User: What is the target, and where does the binder sit?

Model: The target is an N-6-adenine-methyltransferase from Mycolicibacterium, possibly just one domain of it. A 72-residue minibinder lies across a site made of helix, strands and loops. No binding has been measured, so every structure and outcome here comes from a prediction model.

User: Here are the sequences.

Target: MAFQPFAGGTDVWLTPRHLLAALGEFDLDPCAAPDPTRWPTARRHICLPDDGLSAPWSGRVWLNPPYGAQVHRWVSRLADHGDGIALIFARTDTTGFMNHVWRRADAVCFLQRRLVFHHSDGTAAANDCGAPSVLVAFGRNNVDILARAIERGQLGAVLVDRETGWQLPASDPTLPFEDA

Starting binder: DEDEKRFEALKQAALEELRPEIEEKAKERGLPSAEDIIDTLDRFLDAMEKGMDPNRPVDLESIKLLIRIVIQ

What touches what?

Model: Binder helix 2 packs F44 and M48 against target W102 and F110. The following loop meets target V160, R162 and W166, and helix 3 covers F110, V158 and W166. Below, residues numbered up to 72 are the binder's, and those from 90 upward are the target's.

User: What does L41Y/G51A/P57R/Q72E do?

Model: Predicted affinity falls. In helix 2, Y41 packs on target T92 and A51 reaches W102, while R57 stays clear of the target. At the binder's tip, E72 forms a salt bridge with R114 but loses Q72's hydrogen bonds to Q112 and R114. That may be a poor trade, though the edits cannot be separated.

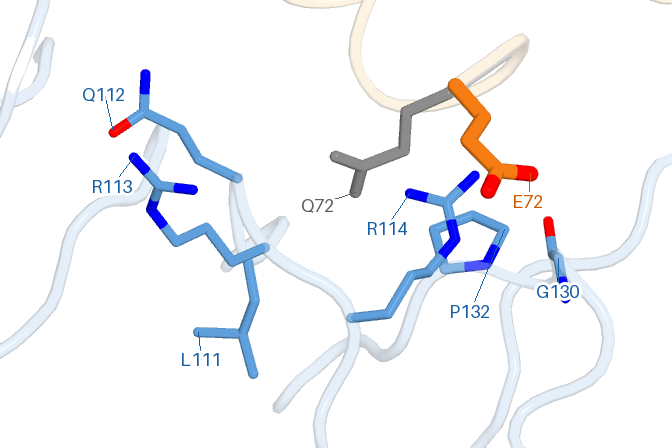
Q72E near target Q112 and R114, with the old side chain gray, the new one orange and target residues blue. The close-ups each come from a single predicted structure, whose polar contacts are dashed; the text goes by what most predictions agree on, which may be fewer bonds.

User: Back on the starting design, how about G51L/P57Q/L66W/I71E?

Model: The predicted effect is strongly negative, and no reliable pose emerges. Positions 57 and 71 had no steady contacts, but L66 lay against target F110 and W166, where tryptophan may be too bulky. The part played by L51 is unknown.

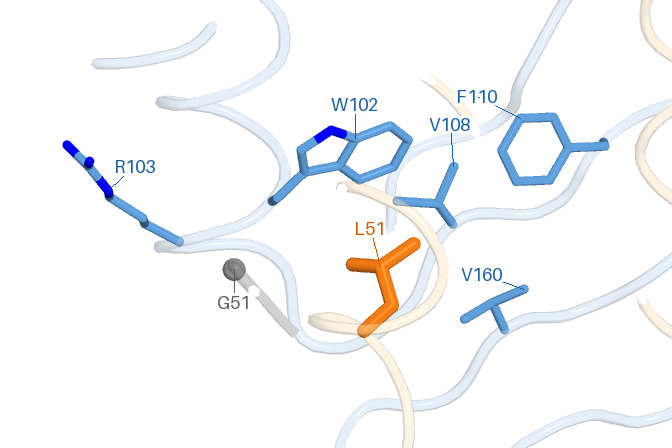
G51L laid onto the earlier pose, near target W102, V108 and V160.

User: And A47P/M48I?

Model: This pair is predicted to destabilize the complex severely. The binder shifts: P47 meets target T92, D93 and W102, I48 lacks methionine's contact with V160, and G51 loses its backbone hydrogen bond to R162. Proline cannot donate a backbone hydrogen bond, so it may distort helix 2.

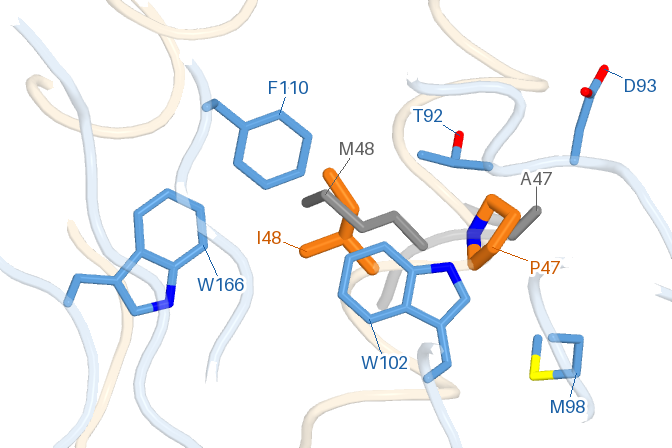
A47P/M48I near target T92, D93, W102 and F110, with the old binder laid onto the new pose.

User: What happens with F7V/G51V/V58M/I69K?

Model: Predicted affinity is far lower, with the binder's placement uncertain. I69 in helix 3 packed against target F110, Q112 and V158, so lysine plausibly brings a charge onto a largely nonpolar patch. The edits also alter V58, which rested on W166, and G51, which bonded to R162.

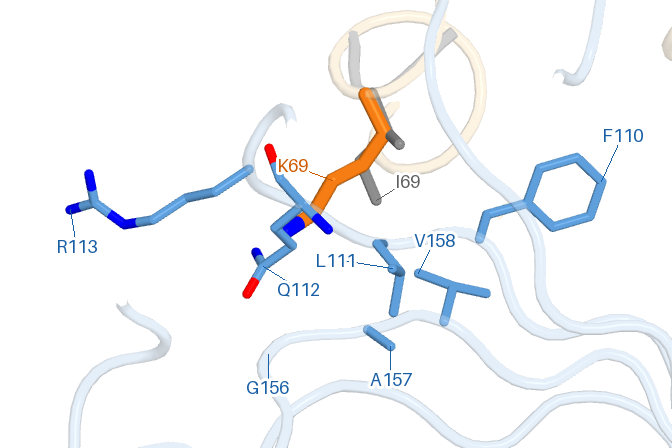
I69K laid onto the earlier pose, near target F110, Q112 and V158.

User: How does F44I/R56K/S62A/L66K fare?

Model: It is predicted to be very damaging, and the model cannot dock it with confidence. F44 covered target T92, M98, W102 and F110, while L66 touched F110 and W166. Burying lysine between those last two rings is a likely cost, but this round isolates nothing.

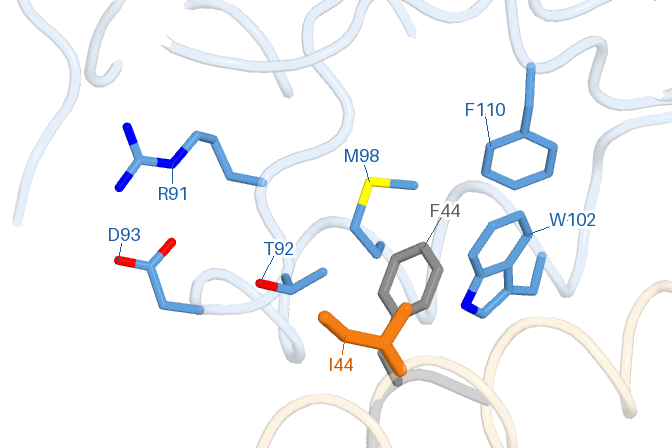
F44I laid onto the earlier pose, near target T92, M98, W102 and F110.

User: What about M48F/M52L/I63M/I71W?

Model: Predicted affinity drops sharply, leaving no dependable pose. Both original methionines packed against target W102 and V160, and I63 touched W166. A rigid ring at 48 or a branched chain at 52 may fit less easily than flexible methionine.

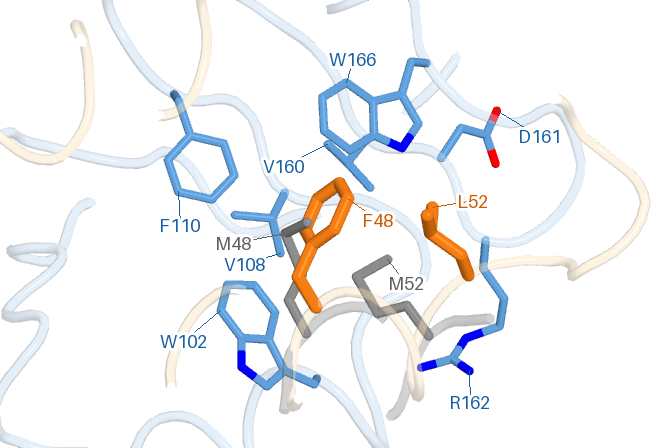
M48F/M52L laid onto the earlier pose, near target W102, F110, V160 and W166.

User: What comes of G51W/M52A?

Model: The predicted effect is negative, so the starting design remains the best design so far. W51, at the end of helix 2, hydrogen-bonds to the target backbone at W102 and packs against W102, A107, V160 and R162, among others. Those are the residues M52 used to touch, whereas A52 reaches only G165. The backbone bond from position 51 to R162 also disappears.

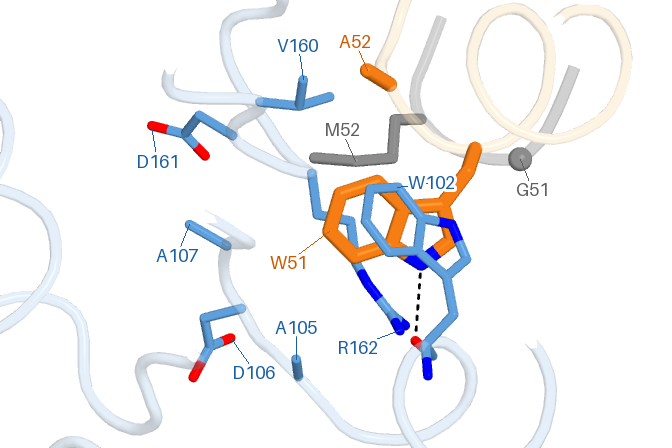
G51W/M52A near target W102, A107, V160 and R162, with the old binder laid onto the new pose.

User: And G51W/D59T?

Model: Predicted affinity rises, making this the best design so far. W51 lies against target W102, A105, A107, V160 and R162, hydrogen-bonds to the backbone of W102 and A105, and keeps its own backbone bond to R162. M52 leaves W102 for G165 and W166, and D53 gains a backbone bond to R162.

T59 makes no steady contact, although an indirect effect is possible. Comparison with the previous round suggests that tryptophan pays off when methionine remains beside it.

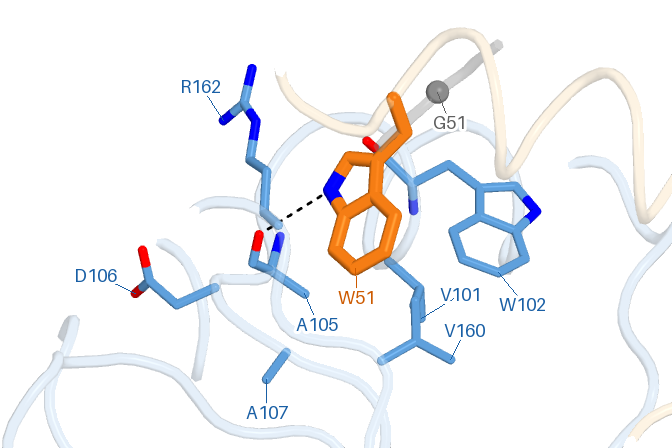
G51W near target W102, A105, A107, V160 and R162.

User: With G51W/D59T carried forward, what does T40V/F44P/W51F/V58A do?

Model: It is predicted to destabilize the complex greatly. F51 touches the same target residues as tryptophan but makes none of its hydrogen bonds, and its ring has no NH to donate. P44 loses W102 and F110 and may bend helix 2. V40 only grazes D93, while A58 still meets W166.

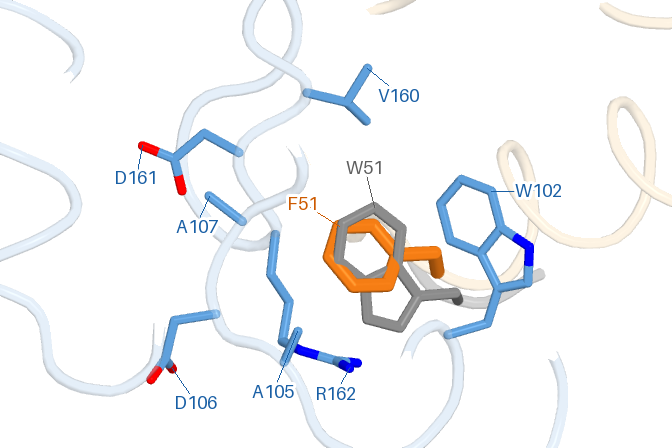
W51F near target W102, A105, A107, V160 and R162.

User: How about R56L/I69V?

Model: Predicted affinity is lower. In the binder loop, L56 keeps the packing on target E163, T164 and G165 but loses arginine's hydrogen bond to the E163 backbone. The shorter V69 no longer reaches V158. Either loss could be responsible.

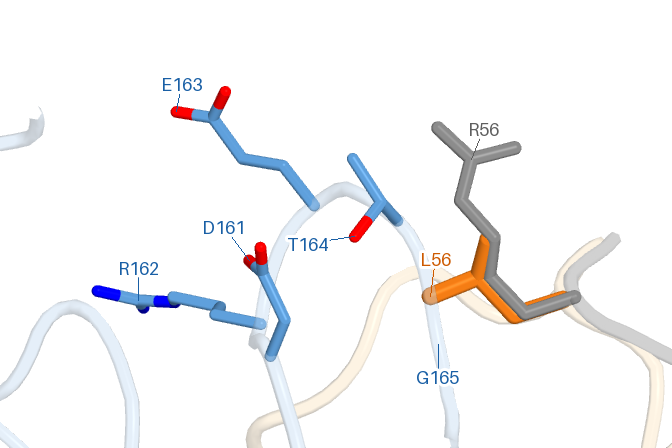
R56L near target E163, T164 and G165.

User: What is the result for F44L/R56H/V58K/V70M?

Model: The predicted effect is heavily negative. L44 keeps phenylalanine's partners, and M70 adds target A90 and P132. However, H56 and K58 lose steady contact with the target, and W51 loses its bonds to A105 and R162. A loosened binder loop seems the likeliest cause.

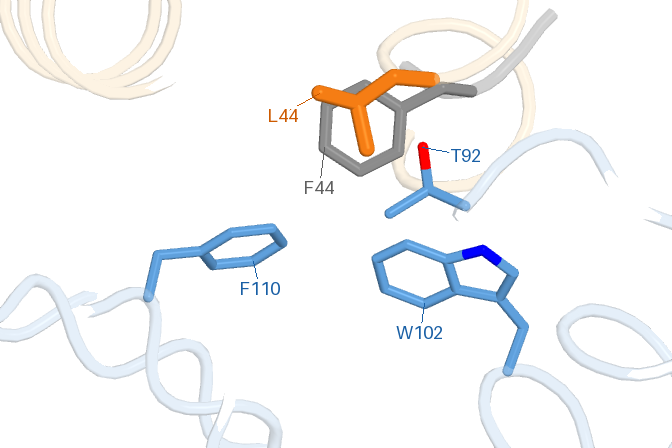
F44L near target T92, W102 and F110.

User: And E17Q/F44L/M48I/S62A?

Model: These edits are predicted to be advantageous, and they join the best design so far. A62 in helix 3 adds target L168 to its contact with W166. Yet L44 keeps only W102, I48 keeps W102 and W166 but loses V160, and Q17 is away from the interface.

The contacts do not readily explain the gain, though alanine suits both a helix and nonpolar neighbours. F44L, M48I and S62A each appeared in an unfavorable round, so a combination's result need not apply to every member.

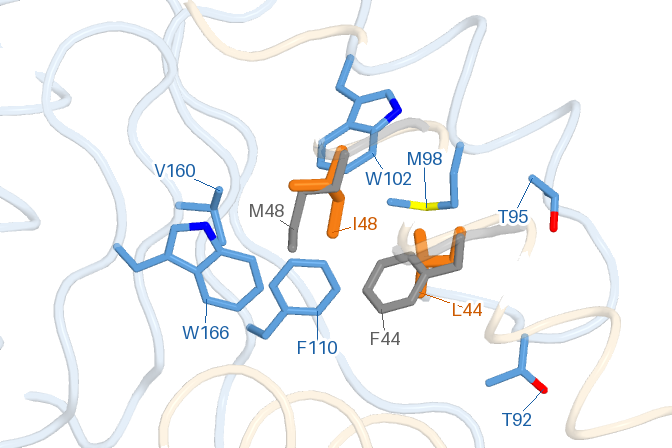
F44L/M48I near target W102, F110, V160 and W166.

User: From that design, what does F7Y/L44F/I48Y/R56D give?

Model: Predicted affinity falls steeply, and the pose is unresolved. Two aromatic rings, at 44 and 48, may crowd target W102. D56 also replaces the arginine that bonded to the E163 backbone, putting a negative charge near an acidic residue.

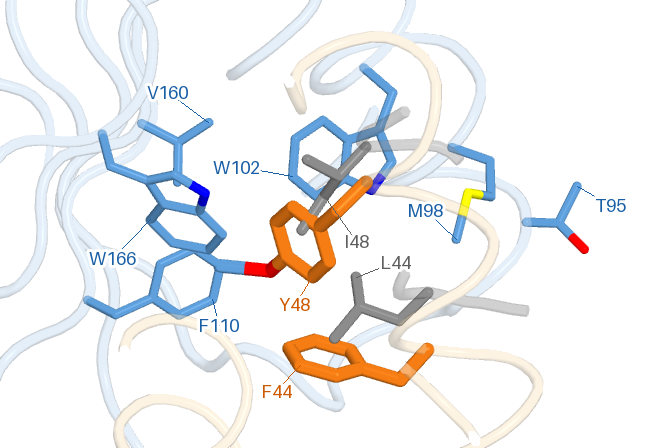
L44F/I48Y near target W102, F110 and W166.

User: What about A47P/E49S?

Model: The pair is predicted to be highly damaging. P47 touches target M98 as well as W102, and S49 stays out of contact. Elsewhere, W51 loses its bonds to A105 and R162, and V70 leaves F110. As with the earlier A47P variant, a distorted helix 2 could explain this.

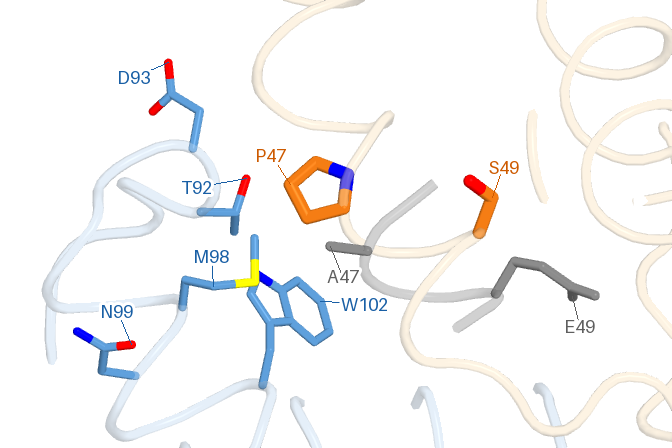
A47P/E49S near target M98, N99 and W102.

User: How does L44F/I48K/A62S/I63V turn out?

Model: Predicted affinity is much lower, with no trustworthy pose. F44 and S62 restore residues from earlier designs that docked, and I63 only brushed the target. That casts suspicion on K48, a charge where isoleucine packed against target W102 and W166.

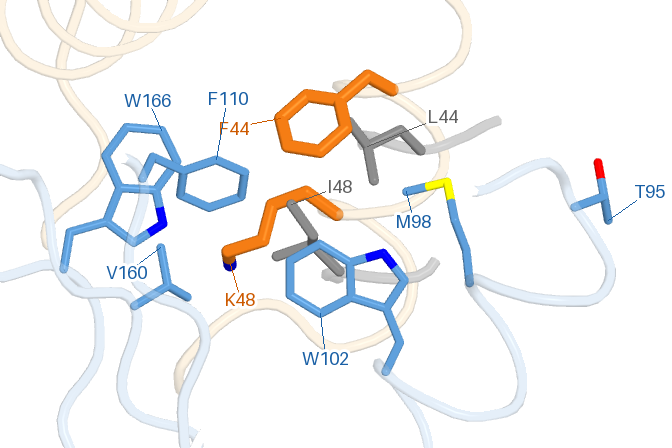
L44F/I48K near target W102, F110 and W166.

User: And L45E/E61H/I63M/Q72I?

Model: This is predicted to destabilize the complex badly, and the binder cannot be placed reliably. E61 touched target L168, Q72 bonded to R114 through its backbone, and L45 and I63 only skimmed W166. Such light contacts do not explain the loss; glutamate at 45 might disturb the binder's own fold.

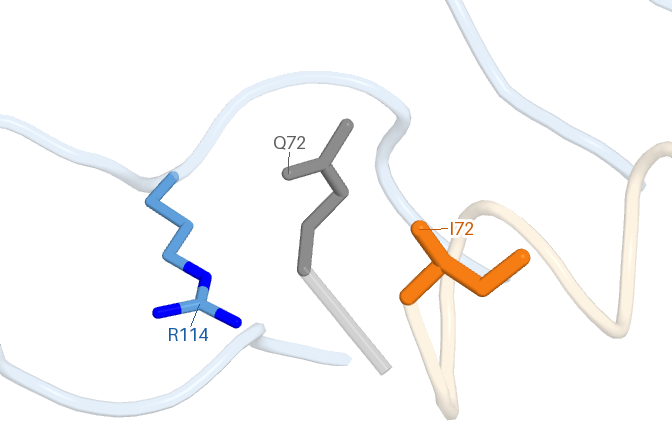
Q72I near target R114.

User: What does L15F/V70M do?

Model: It is predicted to be tolerated, with essentially no change, and is not carried forward. F15 in helix 1 is away from the target. M70 keeps target F110 and trades T92 for A90 and P132, so this end of helix 3 appears to have room for a longer side chain.

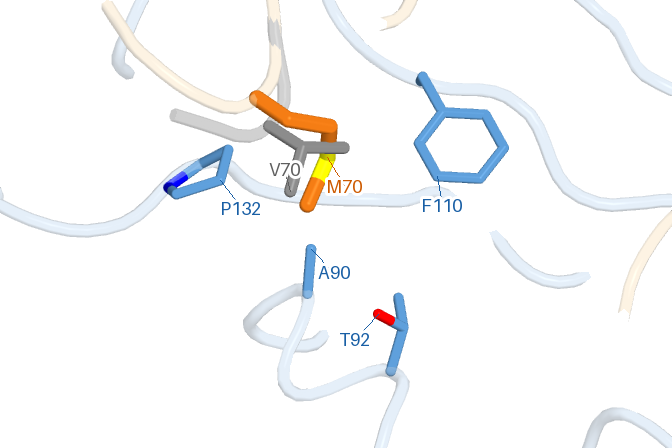
V70M near target A90, T92, F110 and P132.

User: How about M52N/I63V/L65V/Q72N?

Model: The predicted effect is strongly negative. N52 hydrogen-bonds to the target backbone at D161 and R162 but gives up G165 and W166, while W51 loses its bonds to A105 and R162. V63 packs on W166, but V65 trades V158 for L168 and N72 loses the bond to R114. The new polar contacts apparently cannot offset these losses.

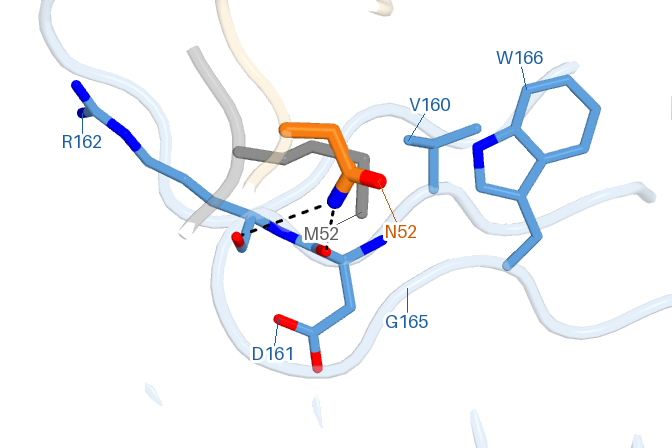
M52N near target V160, D161, R162, G165 and W166.

User: Which design is best overall?

Model: The one carrying E17Q/F44L/M48I/G51W/D59T/S62A. Its predicted affinity is far higher than the starting design's, and its interface is confidently modelled.

Final binder: DEDEKRFEALKQAALEQLRPEIEEKAKERGLPSAEDIIDTLDRLLDAIEKWMDPNRPVTLEAIKLLIRIVIQ

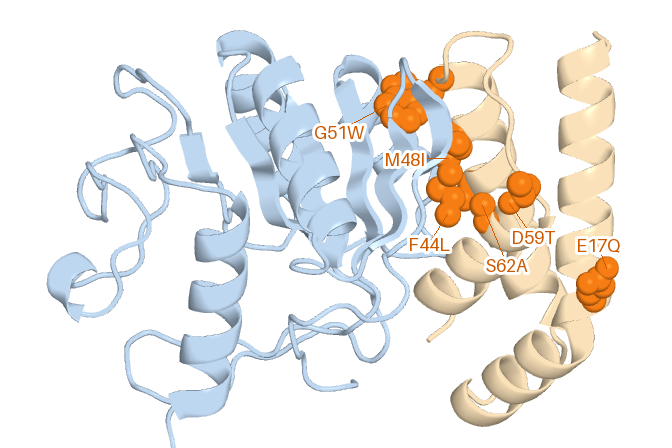
The whole final complex, with the target pale blue, the binder pale orange and side chains that differ from the start as orange spheres.

User: So what does this target want from a binder?

Model: The predictions favor nonpolar packing on target W102, F110 and W166, supported by hydrogen bonds to the target backbone. Tryptophan at binder position 51 supplies both kinds of contact, around W102, A105 and R162. It appears to work best with methionine at 52, against V160 and W166, and arginine at 56, bonding to E163.

Elsewhere they favor modest nonpolar side chains: L44, A47 and I48 against W102, V58 and A62 against W166, and L65, L66 and I69 across V158 and F110. Position 70 seems to accept valine or methionine.

They disfavor proline in helix 2, lysine at 48, 58, 66 or 69, aromatic rings at 48 or 66, and shorter side chains at 52, 65 or 69. Because every round combines edits, these preferences for individual positions remain inferences.